Interviewer: The target is a diguanylate cyclase from Oceanospirillaceae: MAEINHLKDKLQHQATHDVLTGLYNRRFLEEQAEKVFTDFTNSPISILMIDIDHFKKVNDKFGHKTGDDVLQLLAKVMTDERDNNDIVCRYGGEEFLILLPHHPSEQGYQKAEHIRIQYEREVAARFPEAKENSISIGLATSPNNGISFDAAYQAADKALYAAKHSGRNRTIMADATPKKI

The starting minibinder is: MPRLSPEERRARALIAYLAERLAGQTPDPELERLFRAFVEALDRYGVNSPETRRAWREFYRYMRRRQ

This is the structural model for those sequences.
């Protein structure tokens, strides 16, 4: 019985986590977001959308082993900056998401900047071949940038796009949300 | 007037924000009913009650379905 329960726990972990980084996967994050957003006591809720700048170039120039190591480094930086209720996820190949309950936009911005700066330091120290690599971050905060997870996510994703297209290696806060709800 | 807990202050800020948004758009009677039920649950049962959480869930899920 104990061995079967241990195997069951292992399989559930594999179903909910990214094997490379140990972070939650996208599907599990979306389940957690539903729980977080349907509990009003978590408001305000900040979302960070994070993308590794020029990640294809890292893989092309230095190999997929280095690319994987860089993904793991970012995951460690994000986990080290995590508060107890924060939910950290590998959302796509080089895209990451942090769900921050009880974070108004100013606190979300401070955390985003701390992660961005710490990643810049760590990548320069640990990967001399990729020492100028960086991340870009989009921040949105519910309810002001969208009441639902989907609306706030879309606002954060748009802010990330703006960060990437205004010079990268920066955090951009979402614009004010449309007035309609 | 007693000072509100941080949790209740945040809930009241959320309510103020939502009330302003609802006032500025075409009325949806069901959305307004659910919002009012959430505010009434907060007033009657407090910020940490299952009744208040349930009222929010119903409001949130209806609002999301409309979007």
């Amino acid at each position: 019985m104990a061995e079967i329960n241990h195997l069951k726990d292992k399989l559930q972990h594999q179903a909910t986590h990214d094997v490379l980084t140990g972070l939650y996967n996208r599907r599990f994050l979306e389940e957690q977001a539903e729980k977080v957003f349907t509990d009003f006591t978590n408001s305000p809720i900040s979302i960070l959308m994070i993308d590794i700048d020029h990640f294809k170039k890292v893989n092309d120039k230095f190999g997929h082993k280095t690319g994987d190591d860089v993904l793991q480094l970012l995951a460690k930086v994000m986990t080290d900056e995590r508060d107890n209720n924060d939910i950290v996820c590998r959302y796509g190949g080089e895209e990451f998401l942090i769900l921050l309950p009880h974070h108004p936009s100013e606190q979300g911005y401070q955390k985003a900047e701390h992660i961005r700066i710490q990643y810049e330091r760590e990548v320069a120290a640990r990967f001399p071949e990729a020492k100028e690599n960086s991340i870009s971050i989009g921040l949105a905060t519910s309810p002001n940038n969208g009441i639902s997870f989907d609306a706030a996510y879309q606002a954060a994703d748009k802010a990330l796009y703006a960060a990437k297209h205004s010079g990268r290696n920066r955090t951009i806060m979402a614009d004010a949300t449309p007035k309609k709800i | 007037m007693p000072r509100l807990s941080p949790e209740e202050r945040r809930a009241r800020a959320l309510i103020a924000y939502l009330a302003e948004r609802l006032a500025g758009q075409t009325p949806d009677p069901e959305l307004e009913r659910l919002f009012r039920a959430f505010v009434e649950a907060l007033d009657r049962y407090g910020v940490n009650s299952p009744e208040t959480r349930r009222a929010w869930r119903e409001f949130y899920r209806y609002m999301r379905r409309r979007q």

Designer: All the structures and binding effects discussed here are computed, not measured.

Interviewer: Hypothetically, would Y60H make this binder worse or better at binding the target?

Designer: Far worse, by prediction. On the binder's third helix, Y60 rests against target F37, T38 and S148 and hydrogen-bonds to the backbone of F149. Histidine bonds to the target backbone at F37 and I147 instead, and binder W56 loses its own bond to F37. The smaller ring probably cannot span the site as tyrosine does, so Y60 stays.

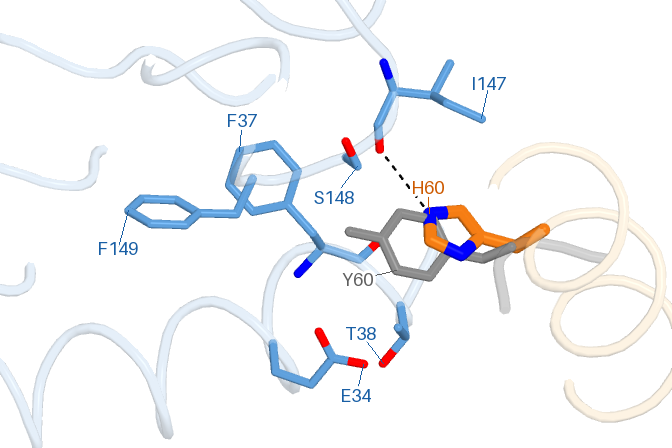
Y60H, with the old side chain gray, the new one orange, and target residues including F37, T38, I147 and F149 blue. Throughout, dashed lines are the polar contacts of just the one model drawn; the text goes by what most predictions agree on, which may be fewer bonds.

Interviewer: Could Y17F, on the first helix, weaken the interaction?

Designer: Unlikely; it is predicted to strengthen it. Removing the hydroxyl costs a hydrogen bond to the backbone of target P143, but the ring still lies against P143, N144 and I147. Binder L31 also gains contact with target I181. This largely nonpolar patch may prefer a ring with no polar group to bury. The Y17F variant becomes the best design so far.

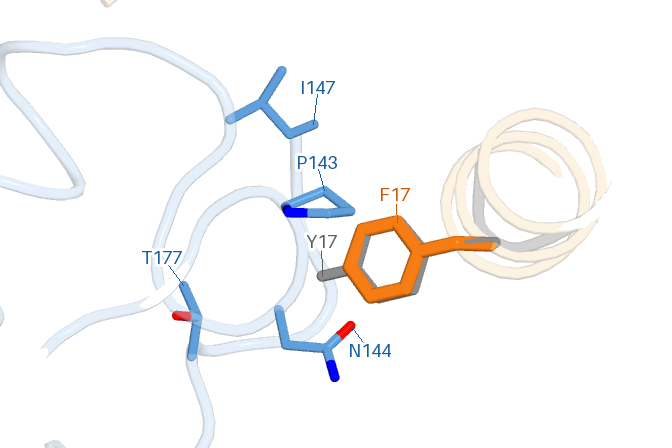
Y17F beside target P143, N144 and I147.

Interviewer: With F17 in place, is binding preserved, improved or reduced following Y60R?

Designer: Greatly reduced in the model. Arginine forms a salt bridge with target E34 and still meets F37 and T38, but it gives up S148 and the backbone bond to F149. A new charge pair apparently cannot make up for tyrosine's fit.

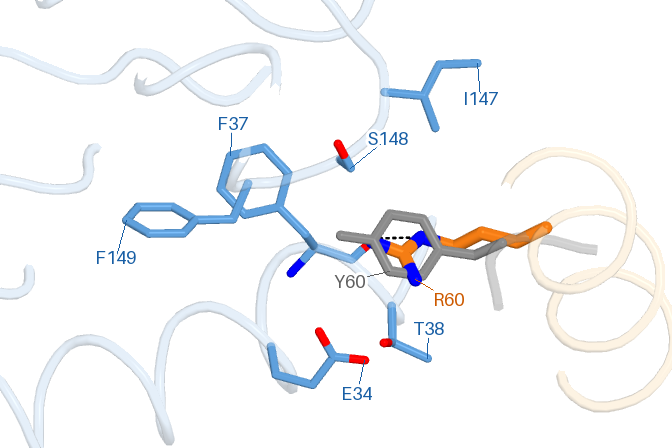
Y60R among target E34, F37, T38, S148 and F149.

Interviewer: Is the R10A variant a stronger or weaker binder than the best design so far?

Designer: Neither; it is predicted to be about on par. R10, on the binder's first helix, only grazes target T41, S43, P44 and H102, and alanine just brushes S43. There seems to be little to lose. Changes that merely tie are not carried forward, so R10 remains.

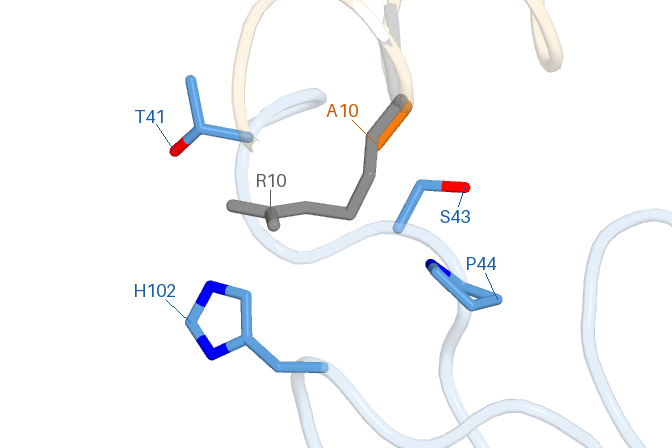
R10A near target T41, S43, P44 and H102.

Interviewer: Does Q67E make the binder stickier?

Designer: No, it is expected to be about equally sticky. This is the binder's last residue, just past the third helix. Glutamine and glutamate both hydrogen-bond to target S148, and the added charge finds no salt-bridge partner.

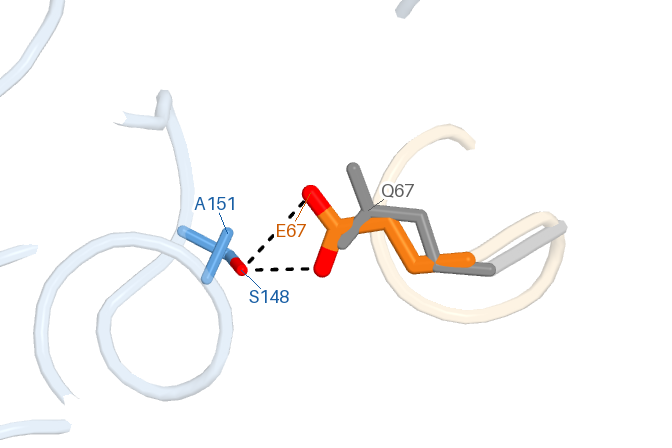
Q67E beside target S148 and A151.

Interviewer: Would Q67M make binding worse or better?

Designer: Neither, according to the prediction. Methionine drops the bond to target S148 and only skims I181, while binder R53 gains a hydrogen bond to target T41. Either the terminal bond is worth little or the new one offsets its loss.

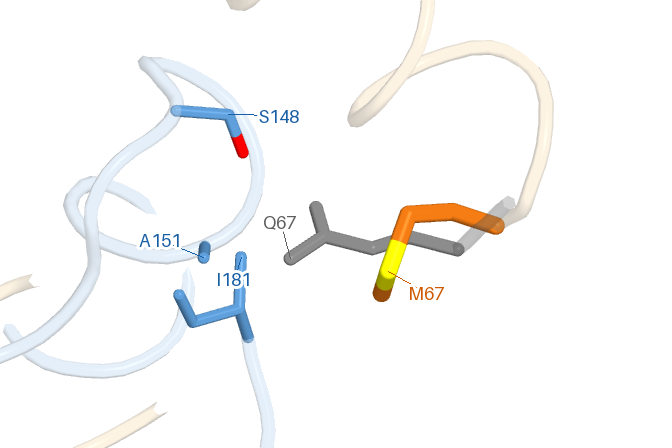
Q67M with target S148, A151 and I181.

Interviewer: Could R21Y weaken the interaction?

Designer: Unlikely; computed binding stays similar. From the binder's first helix, R21 reaches the target's tail, bonding to the backbone of T177 and P178 and lying along K179 and I181. Tyrosine settles against target I147 instead, and binder L22, Q25 and L31 lose their contacts with I181. The new packing may compensate, or those tail contacts may be worth less than they appear.

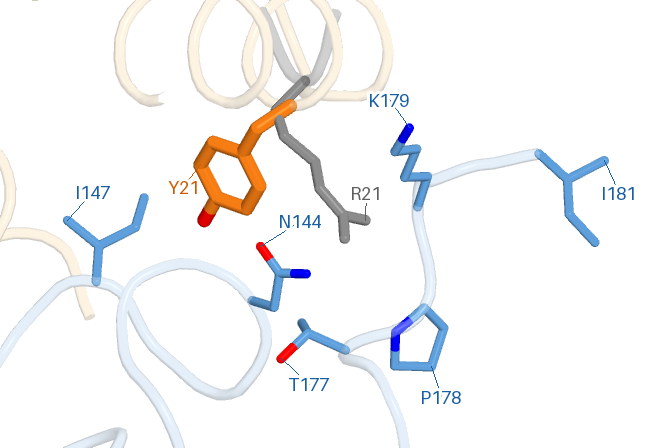
R21Y with target I147, T177, P178, K179 and I181.

Interviewer: Is binding preserved, improved or reduced by L22N, next door?

Designer: Reduced, in the prediction. Asparagine still touches target I181, as leucine does, but a polar amide is a poorer partner for that hydrocarbon side chain. The effect seems to spread: binder F17 loses target I147, binder R21 loses target K179, and binder Q25 loses its bond to the I181 backbone. L22 is kept.

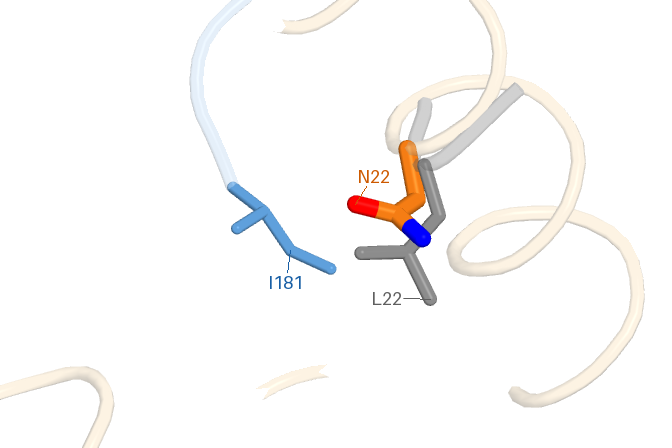
L22N beside target I181.

Interviewer: This round returns to Y60H, now alongside F17. Is it stronger or weaker than the best design so far?

Designer: Predicted to be much weaker. Histidine again bonds to the target backbone at F37 and I147 rather than F149, and binder F17 and L18 both lose their packing against I147. As with arginine, new polar contacts do not appear to replace tyrosine's reach to target S148 and F149.

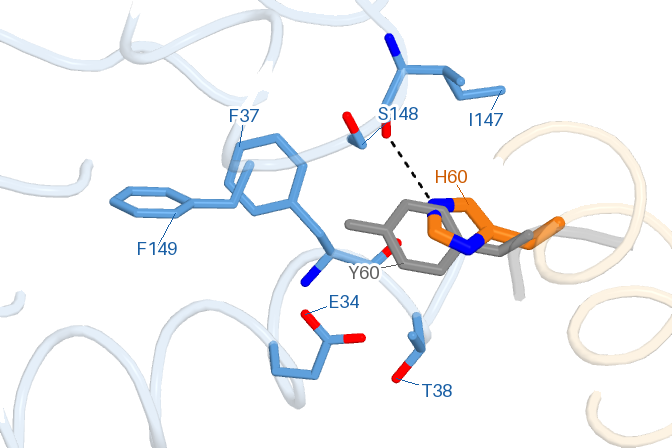
Y60H among target F37, T38, I147, S148 and F149.

Interviewer: Does R53P make the binder stickier?

Designer: No, less sticky in the model, so it is dropped. In the best design so far, R53 only brushes target T38, D39 and F40, whereas proline sits against F40. Those contacts don't explain the decline. Proline lacks a backbone NH and may disturb the third helix here, and it also removes a positive charge near target D39.

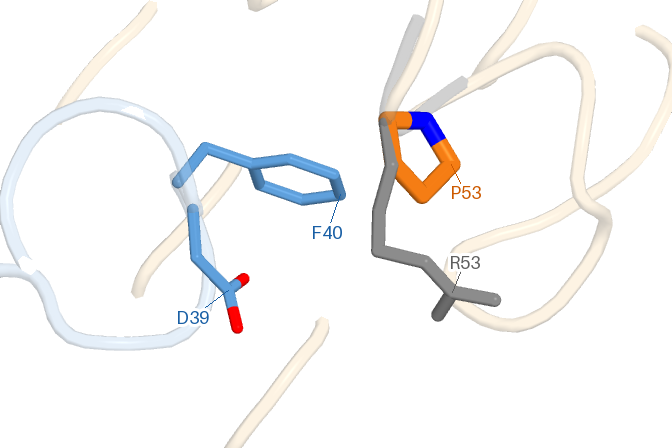
R53P near target D39 and F40.

Interviewer: Would R66K make for a worse binder or a better one?

Designer: Neither, as computed. R66, at the end of the binder's third helix, hydrogen-bonds to the backbone of target I181, while lysine makes no lasting contact. Binder L31 also loses I181, and binder R21 picks up target K180. The bond from position 66 looks dispensable.

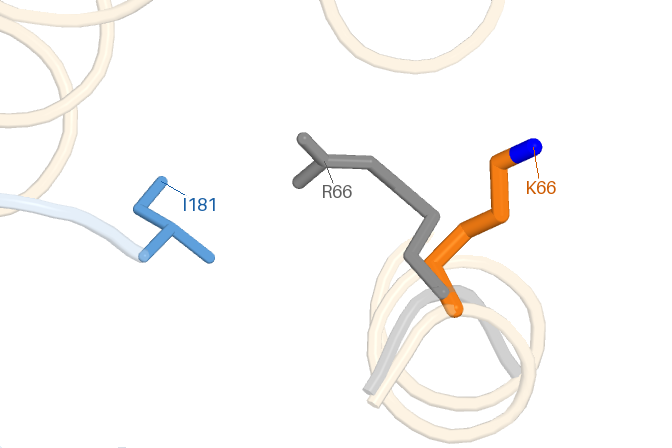
R66K near target I181.

Interviewer: Could W56Y weaken the interaction?

Designer: Unlikely; the prediction is stronger binding. Midway along the binder's third helix, tryptophan covers target T38, D39 and F40 and bonds to the backbone of F37. Tyrosine keeps only T38 and F40, but binder L14 now reaches F40 too. A smaller aromatic ring may let the binder close around that phenylalanine more snugly. W56Y joins Y17F in the best design so far.

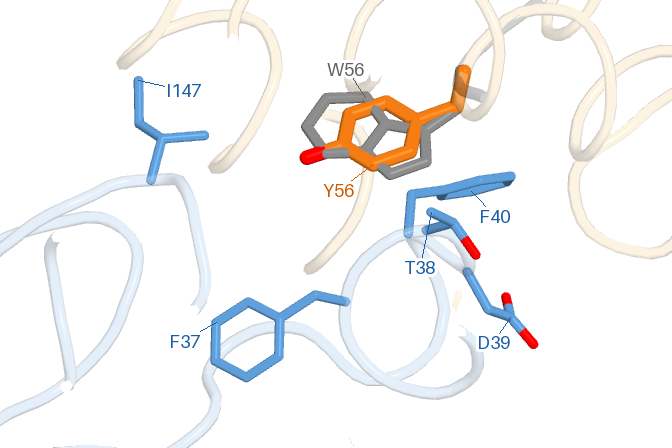
W56Y with target F37, T38, D39 and F40.

Interviewer: On that background, does Q67E preserve, improve or reduce binding?

Designer: It preserves predicted binding. Glutamine now makes only glancing contact with target S148 and I181, and glutamate restores a hydrogen bond to S148. That brings no clear benefit, perhaps because water competes for such bonds at a chain end.

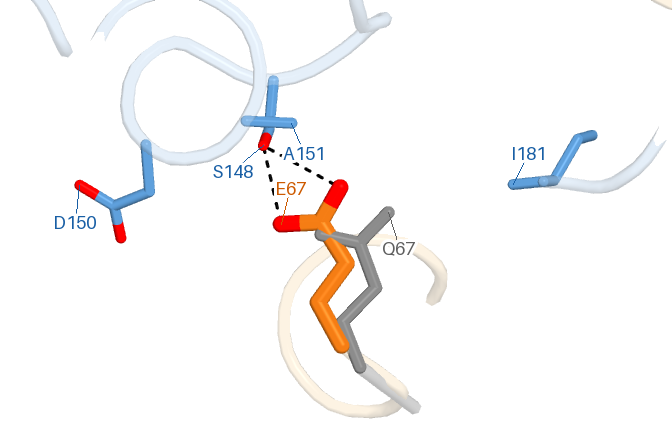
Q67E near target S148, D150, A151 and I181.

Interviewer: Is the Y56I variant stronger or weaker than the best design so far?

Designer: Far weaker, by prediction. Tyrosine lies against target T38 and F40, but with isoleucine the binder cannot be placed reliably on the target, so its contacts are unknown. Since tryptophan and tyrosine both fit, a short, branched side chain plausibly lacks the reach and flat face needed here. Y56 stays.

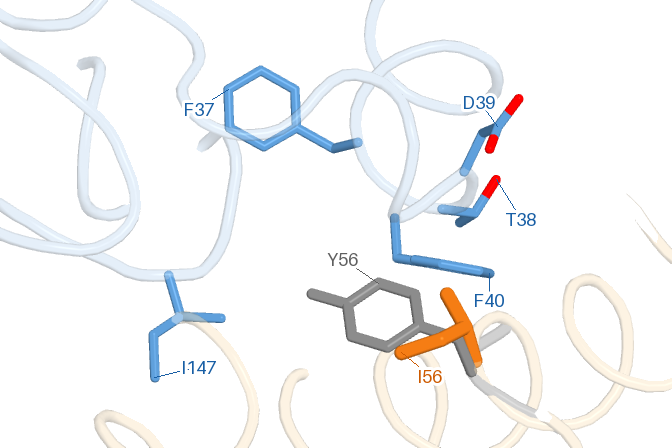
Y56I laid onto the earlier design's pose, with target F37, T38, D39 and F40.

Interviewer: Does L18D make the binder stickier?

Designer: No, it is expected to be far less sticky. L18, on the binder's first helix, makes a hydrophobic contact with target I147. The aspartate variant has no trustworthy bound arrangement to inspect, but pressing a charge against a nonpolar surface would probably be costly. Leucine is retained.

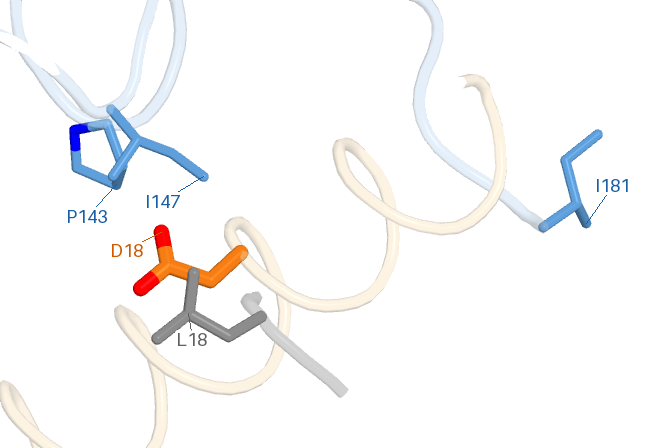
L18D with target P143, I147 and I181.

Interviewer: Hypothetically, would V47F make binding worse or better?

Designer: Neither, in the model. V47, in the loop before the binder's third helix, already touches target F40. Phenylalanine keeps that contact and adds target T41, and binder L42 meets F40 as well. The extra contact brings no evident gain, so valine seems sufficient.

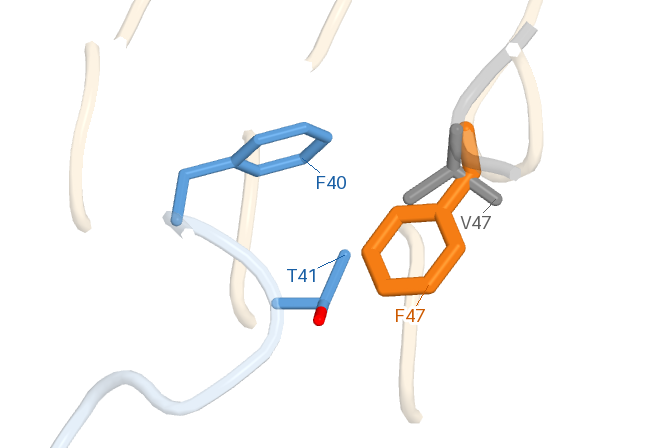
V47F beside target F40 and T41.

Interviewer: Could T52P weaken the interaction?

Designer: Unlikely; it is predicted to strengthen it, and it is carried forward. Both threonine and proline rest on target F40, and binder L42 now joins them from the second helix. That L42 contact also appears with V47F without helping, so it is unlikely to be the whole explanation. Position 52 lies nearer the start of the third helix than 53 does, and proline may steady that first turn while offering F40 a nonpolar surface.

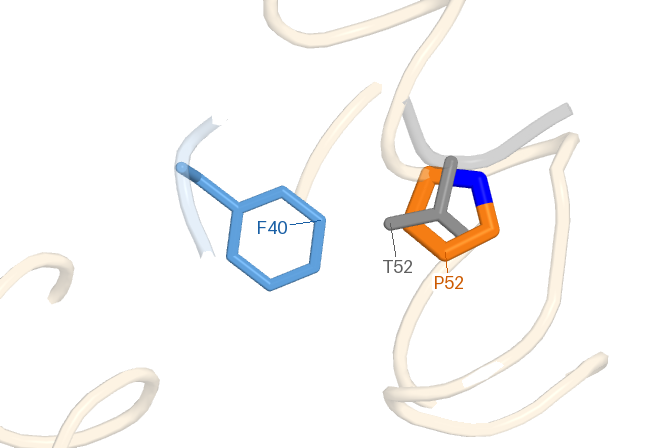
T52P beside target F40.

Interviewer: Is binding preserved, improved or reduced following R66L?

Designer: Preserved, as computed. By now R66 hardly reaches target I181, and leucine has no consistent contact. Binder R21 gains hydrogen bonds to target T177 and the backbone of K180, but this rearrangement along the tail makes no clear difference, so R66 remains.

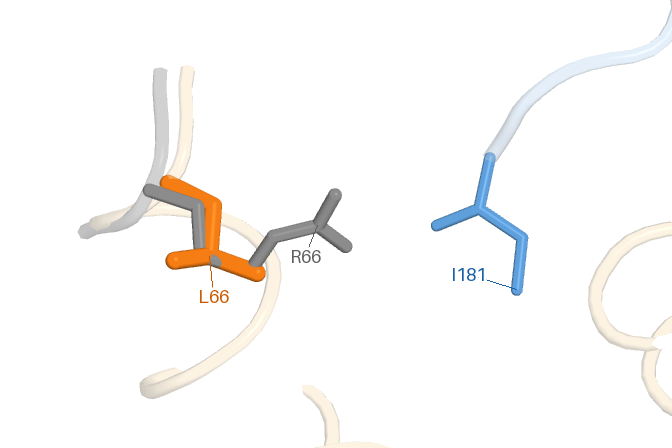
R66L near target I181.

Interviewer: Which design is best overall?

Designer: The one carrying Y17F, W56Y and T52P. It is predicted to bind far better than the starting design, with a confidently modelled interface. Its sequence is: MPRLSPEERRARALIAFLAERLAGQTPDPELERLFRAFVEALDRYGVNSPEPRRAYREFYRYMRRRQ

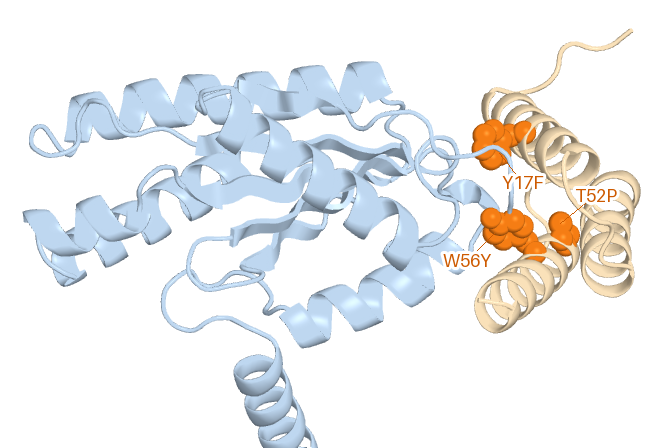
The final complex, with the target pale blue, the binder pale orange, and side chains that differ from the start as orange spheres.

Interviewer: So what does this target want from a binder?

Designer: The predictions favor nonpolar packing at two patches. Target F40 is surrounded by binder A11, L14, F38, L42, V47, P52 and Y56. There, 56 calls for an aromatic ring, with tyrosine ahead of tryptophan, and 52 does better with proline than threonine. The patch around target P143 and I147 suits phenylalanine at 17 and leucine at 18. Binder Y60 links target F37 and T38 to S148 and F149, and neither histidine nor arginine comes close to replacing it. Leucine at 22 is favored against target I181.

Salt bridges to target E34, D39, D150 and K179 also appear in the final model, though no round isolates their value. Binder positions 10, 21, 47, 66 and 67 tolerate the changes tried. The predictions argue against aspartate at 18, asparagine at 22, proline at 53, isoleucine at 56, and trading away Y60 for new polar contacts.